Engineer: A tyrosine lies amid the hydrophobic side chains of this site, on a type II toxin-antitoxin system RelE/ParE family toxin from Roseobacteraceae.

The target sequence is: MKPKRVTPAADEALAAIFDYINADNPEAAARYYSTALDTFFGLPDGFVPHRASDSLPEVIRALPVPGFGGYTLRIAILDDAVYLITALRPGLTDKMKDDRTLPGWDEV

The starting design, a 74-residue helical minibinder, is: DDESEKDKLLKTHAKRILKKYLKKQGGASDEEAREKARELLEEIEKTGDVSDILRIANQAAINLVKKVEEKKKQ

Backbone model:
Amino acid sequence: MKPKRVTPAADEALAAIFDYINADNPEAAARYYSTALDTFFGLPDGFVPHRASDSLPEVIRALPVPGFGGYTLRIAILDDAVYLITALRPGLTDKMKDDRTLPGWDEV
Amino acid sequence: DDESEKDKLLKTHAKRILKKYLKKQGGASDEEAREKARELLEEIEKTGDVSDILRIANQAAINLVKKVEEKKKQ
Repeated sequence: MKPKRVTPAADEALAAIFDYINADNPEAAARYYSTALDTFFGLPDGFVPHRASDSLPEVIRALPVPGFGGYTLRIAILDDAVYLITALRPGLTDKMKDDRTLPGWDEV
Repeated sequence: DDESEKDKLLKTHAKRILKKYLKKQGGASDEEAREKARELLEEIEKTGDVSDILRIANQAAINLVKKVEEKKKQ
């Protein structure tokens, strides 16, 4: 069973999304943060989510955050570990693909 | 294990929230705020489940920010 690792950039992204939601809905912000971590750490061994984009390395996968429509996680499934690369708000997913901005990818 | 690593991340973020509040509240130095946030989190841990720590810490921070804002209104 591969270990699961959260990159520094993913940690920063989760905190930023927490702050974004917290401005209007503090209970949802706490629930988002906990749910995102539950989703990542609860990924079953050997499960391979959908590829994030045809323009990104195949190992980069996308996970929806349950209960938070349009919020997604980006993970990298590598030989040594599964990495949480970043977290994305709705609407930013398409911009991130276009800009090819995956800060956590540089950290693995 | 994964559950232990998740718990560490939850507690770390809870400390971040509390530290942010303490710096706003009293103008504490970064080091003073960090130490006080750790102490507050330890008290919260005594009374709750790790799964609730983030929610409780966030509510505590919001309530204290509201108190400061109410005092400023004069």

Analyst: Every structure and binding change here is computed rather than measured, reflecting how a prediction rates each variant's interface.

Engineer: Does Leu9Ala in the binder weaken or strengthen the association?

Analyst: Neither, as predicted, so the starting design remains the incumbent. Leu9, in helix 1, rests against target Val6, Leu37 and Phe41. Alanine reaches only Leu37, and binder Leu10 loses target Tyr33, so leucine's full bulk seems dispensable.

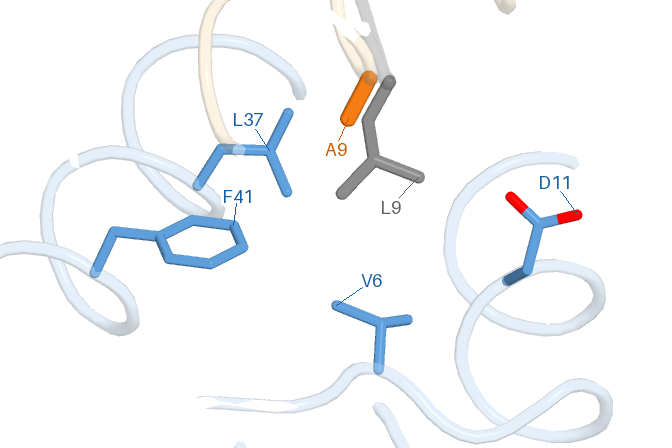
Leu9Ala is shown with the old side chain gray, the new one orange, and target Val6, Asp11, Leu37 and Phe41 blue. In every panel, a dashed line is a polar contact in that particular model; only those that persist from model to model count as bonds in the text.

Engineer: How does Leu10Asn+Ile17Arg+Leu54Lys stack up against the incumbent?

Analyst: Far behind in predicted binding. The original side chains cover target Phe18, Ala30, Tyr33, Ser34 and Leu37, while the variant cannot be placed reliably. Polar and charged groups probably suit this greasy surface poorly, though no mutation is isolated.

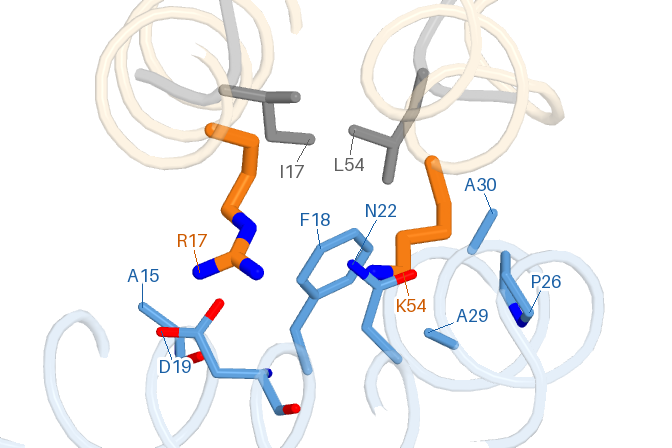
Leu54Lys and Ile17Arg are overlaid on the earlier pose, near target Phe18, Asn22 and Ala30.

Engineer: Does Glu5Ser+Arg16Pro bind more tightly or more loosely?

Analyst: Far more loosely in the prediction, with no dependable pose. In the incumbent, Glu5 leans on target Phe41 and Arg16 pairs with target Asp11. Proline lacks a backbone amide hydrogen and may disrupt helix 1.

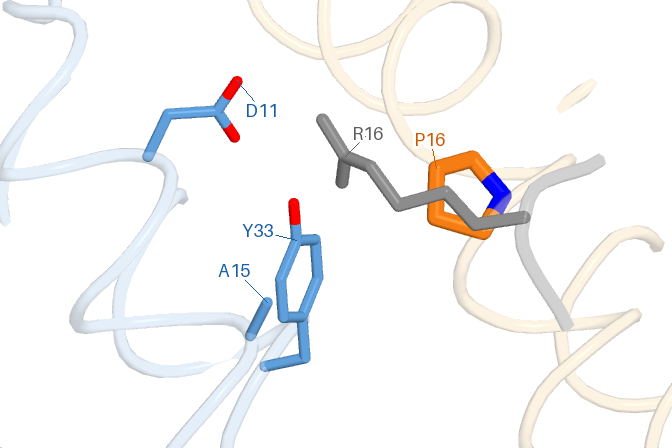
Arg16Pro appears beside target Asp11, Ala15 and Tyr33.

Engineer: State how Lys6Glu+Lys20Arg+Asn58Tyr alters the interaction.

Analyst: The modelled interaction is greatly diminished, and its geometry is uncertain. Binder Lys6 and Lys20 ordinarily pair with target Asp38 and Asp19, while Asn58 hydrogen-bonds to target Asn22 and the Pro26 backbone. Charge repulsion at position 6 or crowding at 58 could be responsible.

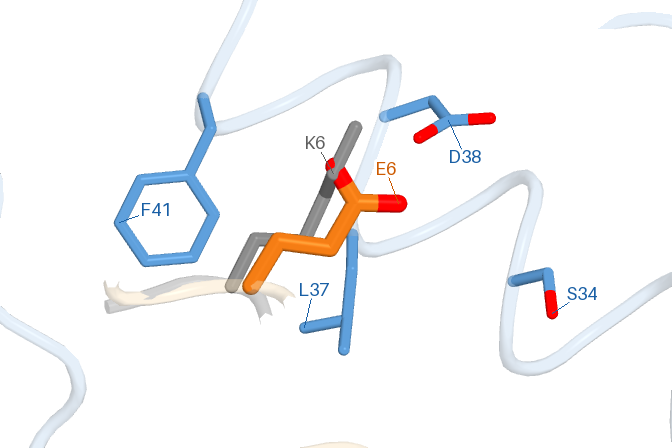
Lys6Glu is overlaid on the earlier pose, near target Leu37, Asp38 and Phe41.

Engineer: Does Asp2Phe+Asp30Glu+Glu70Ala weaken or strengthen the association?

Analyst: It is predicted to do neither, and is not kept. Phe2 gives up the aspartate's salt bridge to target Lys4 and its contact with Phe41, suggesting these are expendable. Binder positions 30 and 70 stay off the interface.

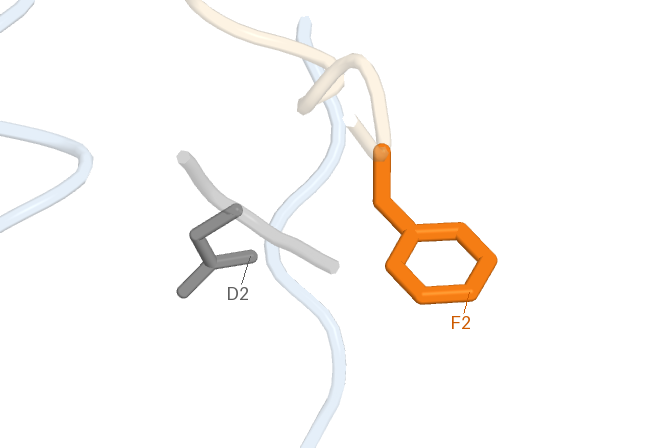
Asp2Phe is shown with the old binder laid onto the new pose.

Engineer: How does Arg55Trp compare with the incumbent?

Analyst: Behind it on computed binding. Arg55, in helix 3, only grazes target Ala30, whereas tryptophan lies against Glu27 and Ala30. The added contact does not explain the decline.

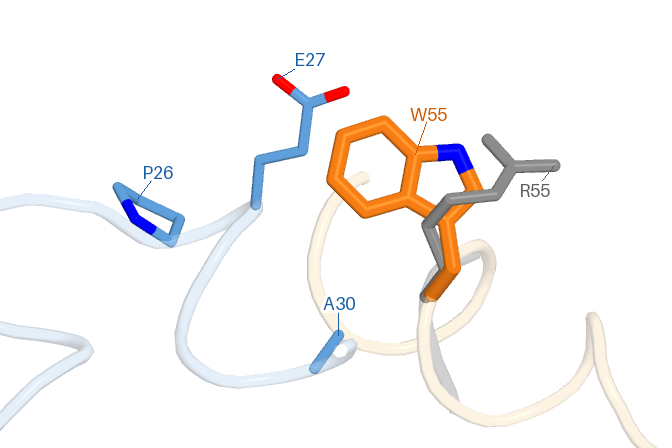
Arg55Trp appears with target Pro26, Glu27 and Ala30.

Engineer: Is binding tighter or looser with Asp2Glu+Arg16Gln+Lys20Arg?

Analyst: Looser, as modelled. Arg20 preserves the salt bridge to target Asp19, but Glu2 lets go of target Lys4 and Phe41, and Gln16 of Asp11. Since position 2 tolerates phenylalanine, the lost charge at 16 is the likelier cause.

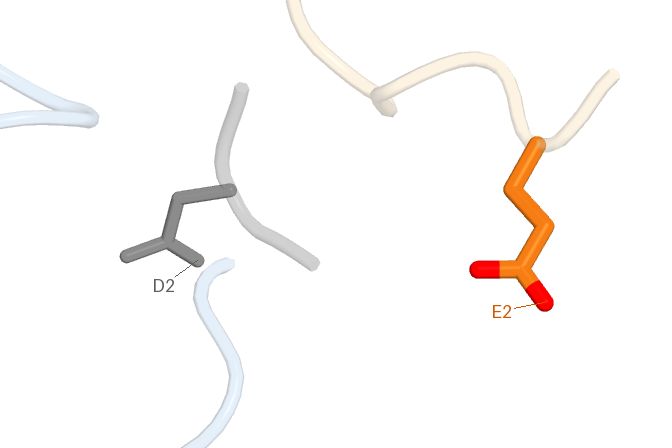
Asp2Glu is shown with the old binder superimposed on the new pose.

Engineer: What does His13Gln+Lys20Ser do to the interaction?

Analyst: The predicted interaction is diminished. Binder His13 nestles among target Ala15, Phe18 and Tyr33; glutamine retains only Tyr33. Ser20 abandons target Asp19, and binder Arg16 loses Asp11, so poorer charge pairing may contribute.

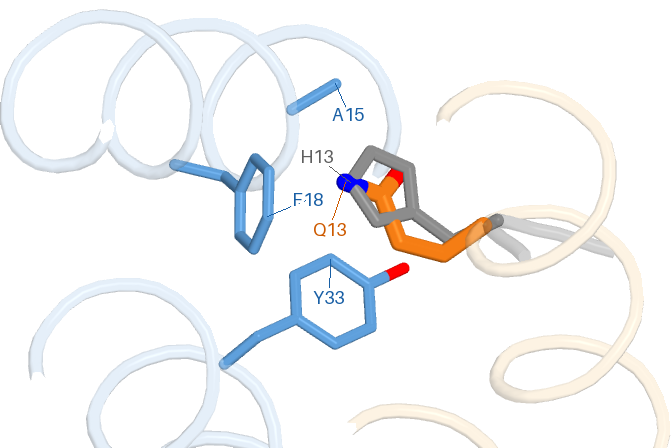
His13Gln appears with target Ala15, Phe18 and Tyr33.

Engineer: Does Arg16Val alone weaken or strengthen the association?

Analyst: It weakens the computed association. Short, neutral valine cannot replace the salt bridge to target Asp11 and finds no lasting contact, which suggests that positive charge matters here.

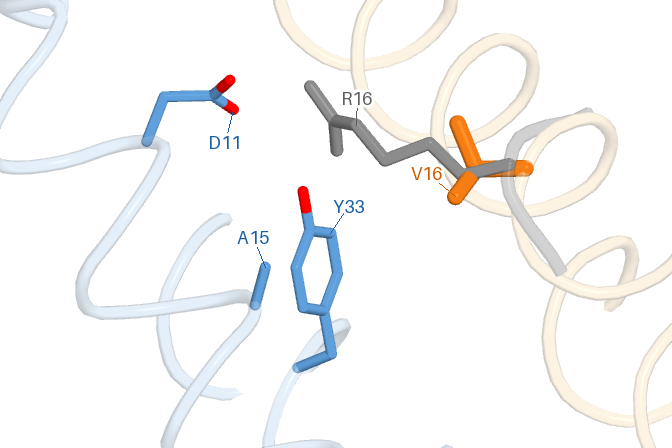
Arg16Val is drawn with target Asp11, Ala15 and Tyr33.

Engineer: Where does Leu10Ile+His13Ile stand against the incumbent?

Analyst: Far behind in predicted binding, with no trustworthy placement. Both original residues touch target Tyr33, with Leu10 also reaching Leu37 and His13 reaching Phe18. Isoleucine branches near the backbone and may fit badly at either position.

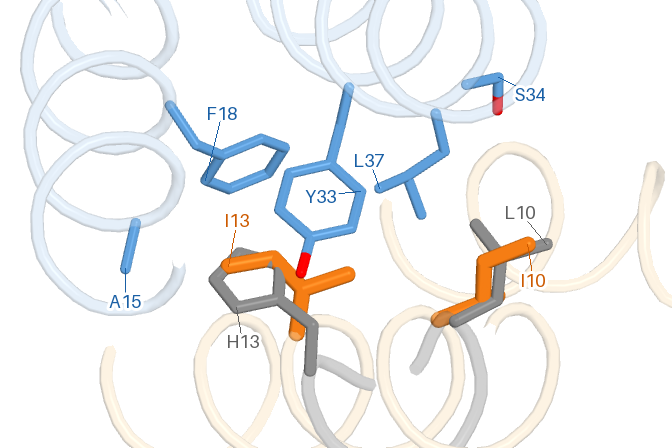
His13Ile and Leu10Ile appear with target Phe18, Tyr33 and Leu37.

Engineer: Does Leu9Ser bind more tightly or more loosely?

Analyst: More loosely, by prediction. Serine keeps target Leu37 and hydrogen-bonds to Asp11 and Tyr33, but leaves Val6 and Phe41, while binder Arg16 loses its Asp11 bridge. Alanine is tolerated, so the polar rearrangement is a better suspect than small size.

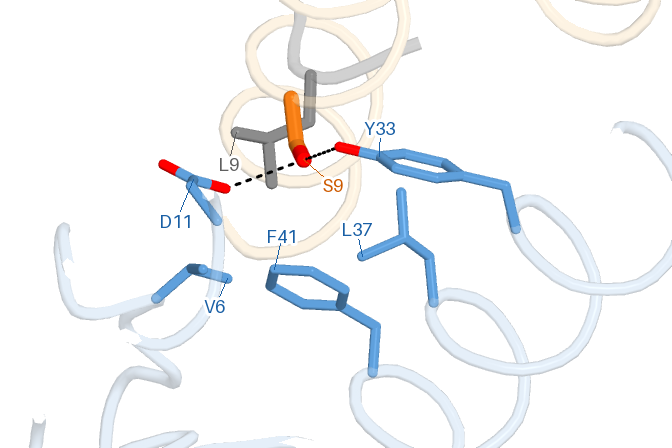
Leu9Ser is drawn with target Val6, Asp11, Tyr33, Leu37 and Phe41.

Engineer: State how Leu9Tyr+Thr12Lys+His13Asn alters the interaction.

Analyst: The predicted interaction is enhanced, and this variant becomes the incumbent. Tyr9 keeps leucine's partners, adds target Asp11, and hydrogen-bonds through its backbone to target Tyr33. Lys12, unlike threonine, forms a salt bridge with Asp11, while binder Arg16 shifts to target Asp19 and Ala15. Asn13 touches only Tyr33. Fuller pairing of the target's acids may help, but the mutations cannot be credited separately.

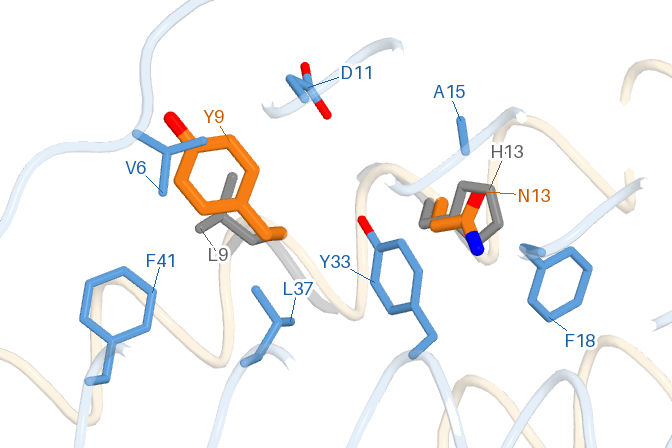
Leu9Tyr and His13Asn appear with target Val6, Asp11, Phe18, Tyr33 and Leu37.

Engineer: Does adding Ser4Glu+Leu54Val weaken or strengthen the association?

Analyst: It strengthens the modelled association, and both mutations carry forward. Binder position 4 makes no steady contact either way. Val54 meets target Phe18, Ala30 and Tyr33, as the leucine it replaces does. Binder Arg55 gains target Ala30, while Tyr9 loses Phe41, among other shifts. The smaller side chain may let helix 3 settle differently, though Glu4 could also contribute.

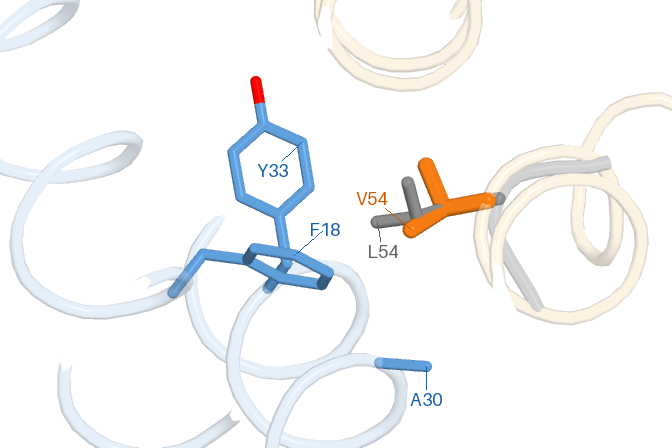
Leu54Val is drawn with target Phe18, Ala30 and Tyr33.

Engineer: How does Lys19Arg+Gln59Arg+Lys67Arg stack up?

Analyst: Roughly level in predicted binding, so the incumbent stays. None of the original residues engages the target, and only Arg59 gains a partner, forming a salt bridge with target Glu27.

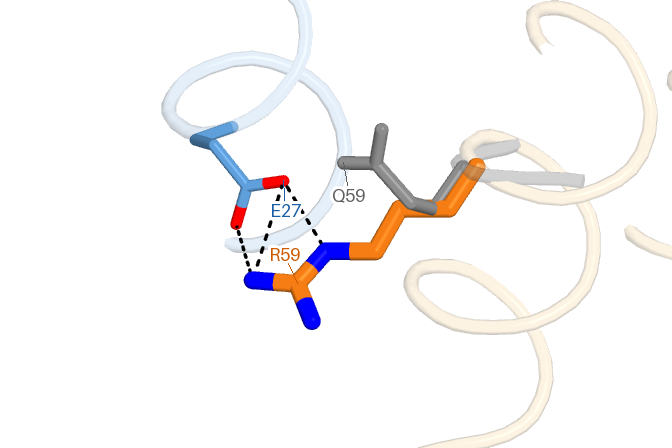
Gln59Arg appears beside target Glu27.

Engineer: Does Gln59Arg by itself bind more tightly or more loosely?

Analyst: Neither; it is expected to bind about as well and is not kept. The bridge to target Glu27 forms again, perhaps only repaying the cost of stripping water from the charges.

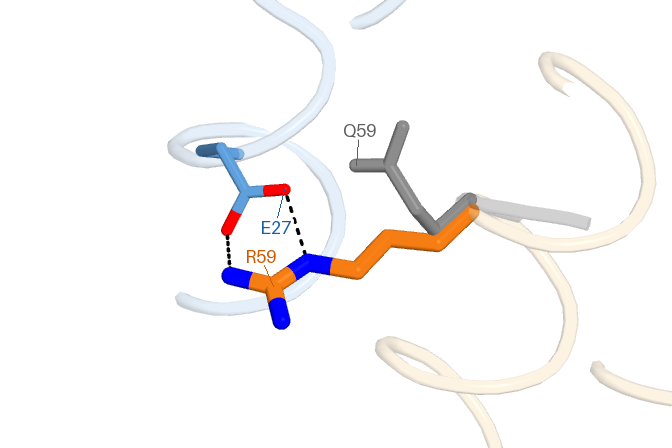
The lone Gln59Arg mutation is drawn with target Glu27.

Engineer: How does Glu45Leu alter the interaction?

Analyst: The computed interaction is enhanced, and the mutation is kept. Neither residue at this helix 2 position holds on to the target, so contacts offer no explanation. Leucine might stabilize the binder's own fold.

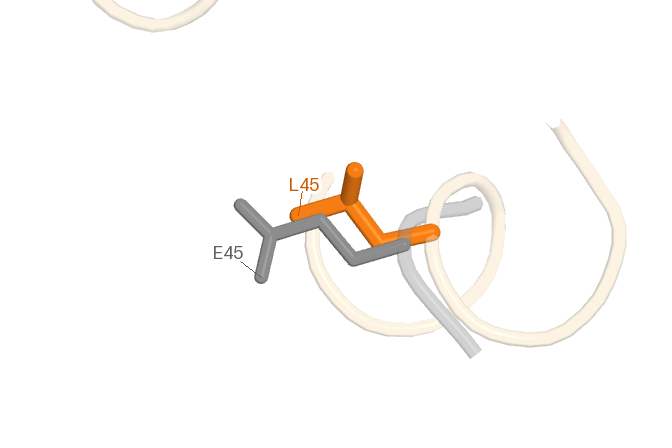
Glu45Leu is shown in close-up on the binder.

Engineer: Which design is best overall?

Analyst: The one carrying Ser4Glu+Leu9Tyr+Thr12Lys+His13Asn+Glu45Leu+Leu54Val. Its predicted binding is far better than the starting design's, and its interface is confidently modelled.

Its sequence is: DDEEEKDKYLKKNAKRILKKYLKKQGGASDEEAREKARELLEEILKTGDVSDIVRIANQAAINLVKKVEEKKKQ

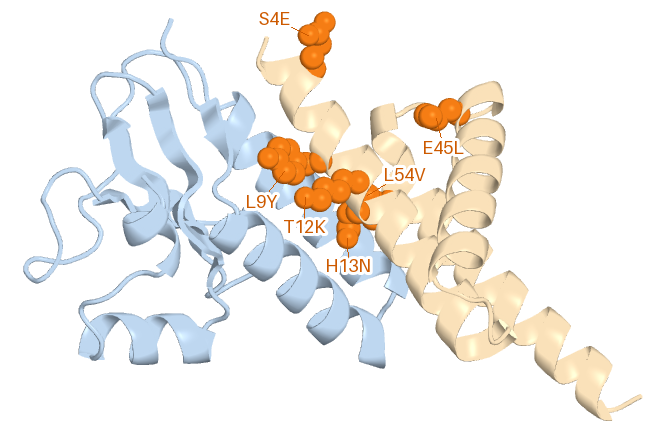
The whole complex shows the target in pale blue, the binder in pale orange, and side chains that differ from the start as orange spheres.

Engineer: What does this target want from a binder?

Analyst: The predictions favor hydrophobic cover over target Phe18, Ala30, Tyr33 and Leu37, supplied by binder Leu10, Ile17 and Val54. Tyr9 extends that cover to target Val6, although alanine is tolerated there in the starting design. Compact polar residues sit alongside: binder Asn13 against target Tyr33, and Asn58 hydrogen-bonded to target Asn22.

They also favor positive charges along helix 1, with binder Lys6 facing target Asp38, Lys12 facing Asp11, and Arg16 and Lys20 facing Asp19. They disfavor valine at 16, serine at 9 and tryptophan at 55, along with combinations that make the hydrophobic face polar, put proline in helix 1, reverse the charge of Lys6, or place isoleucine at 10 and 13. An extra salt bridge to target Glu27 brings no predicted gain.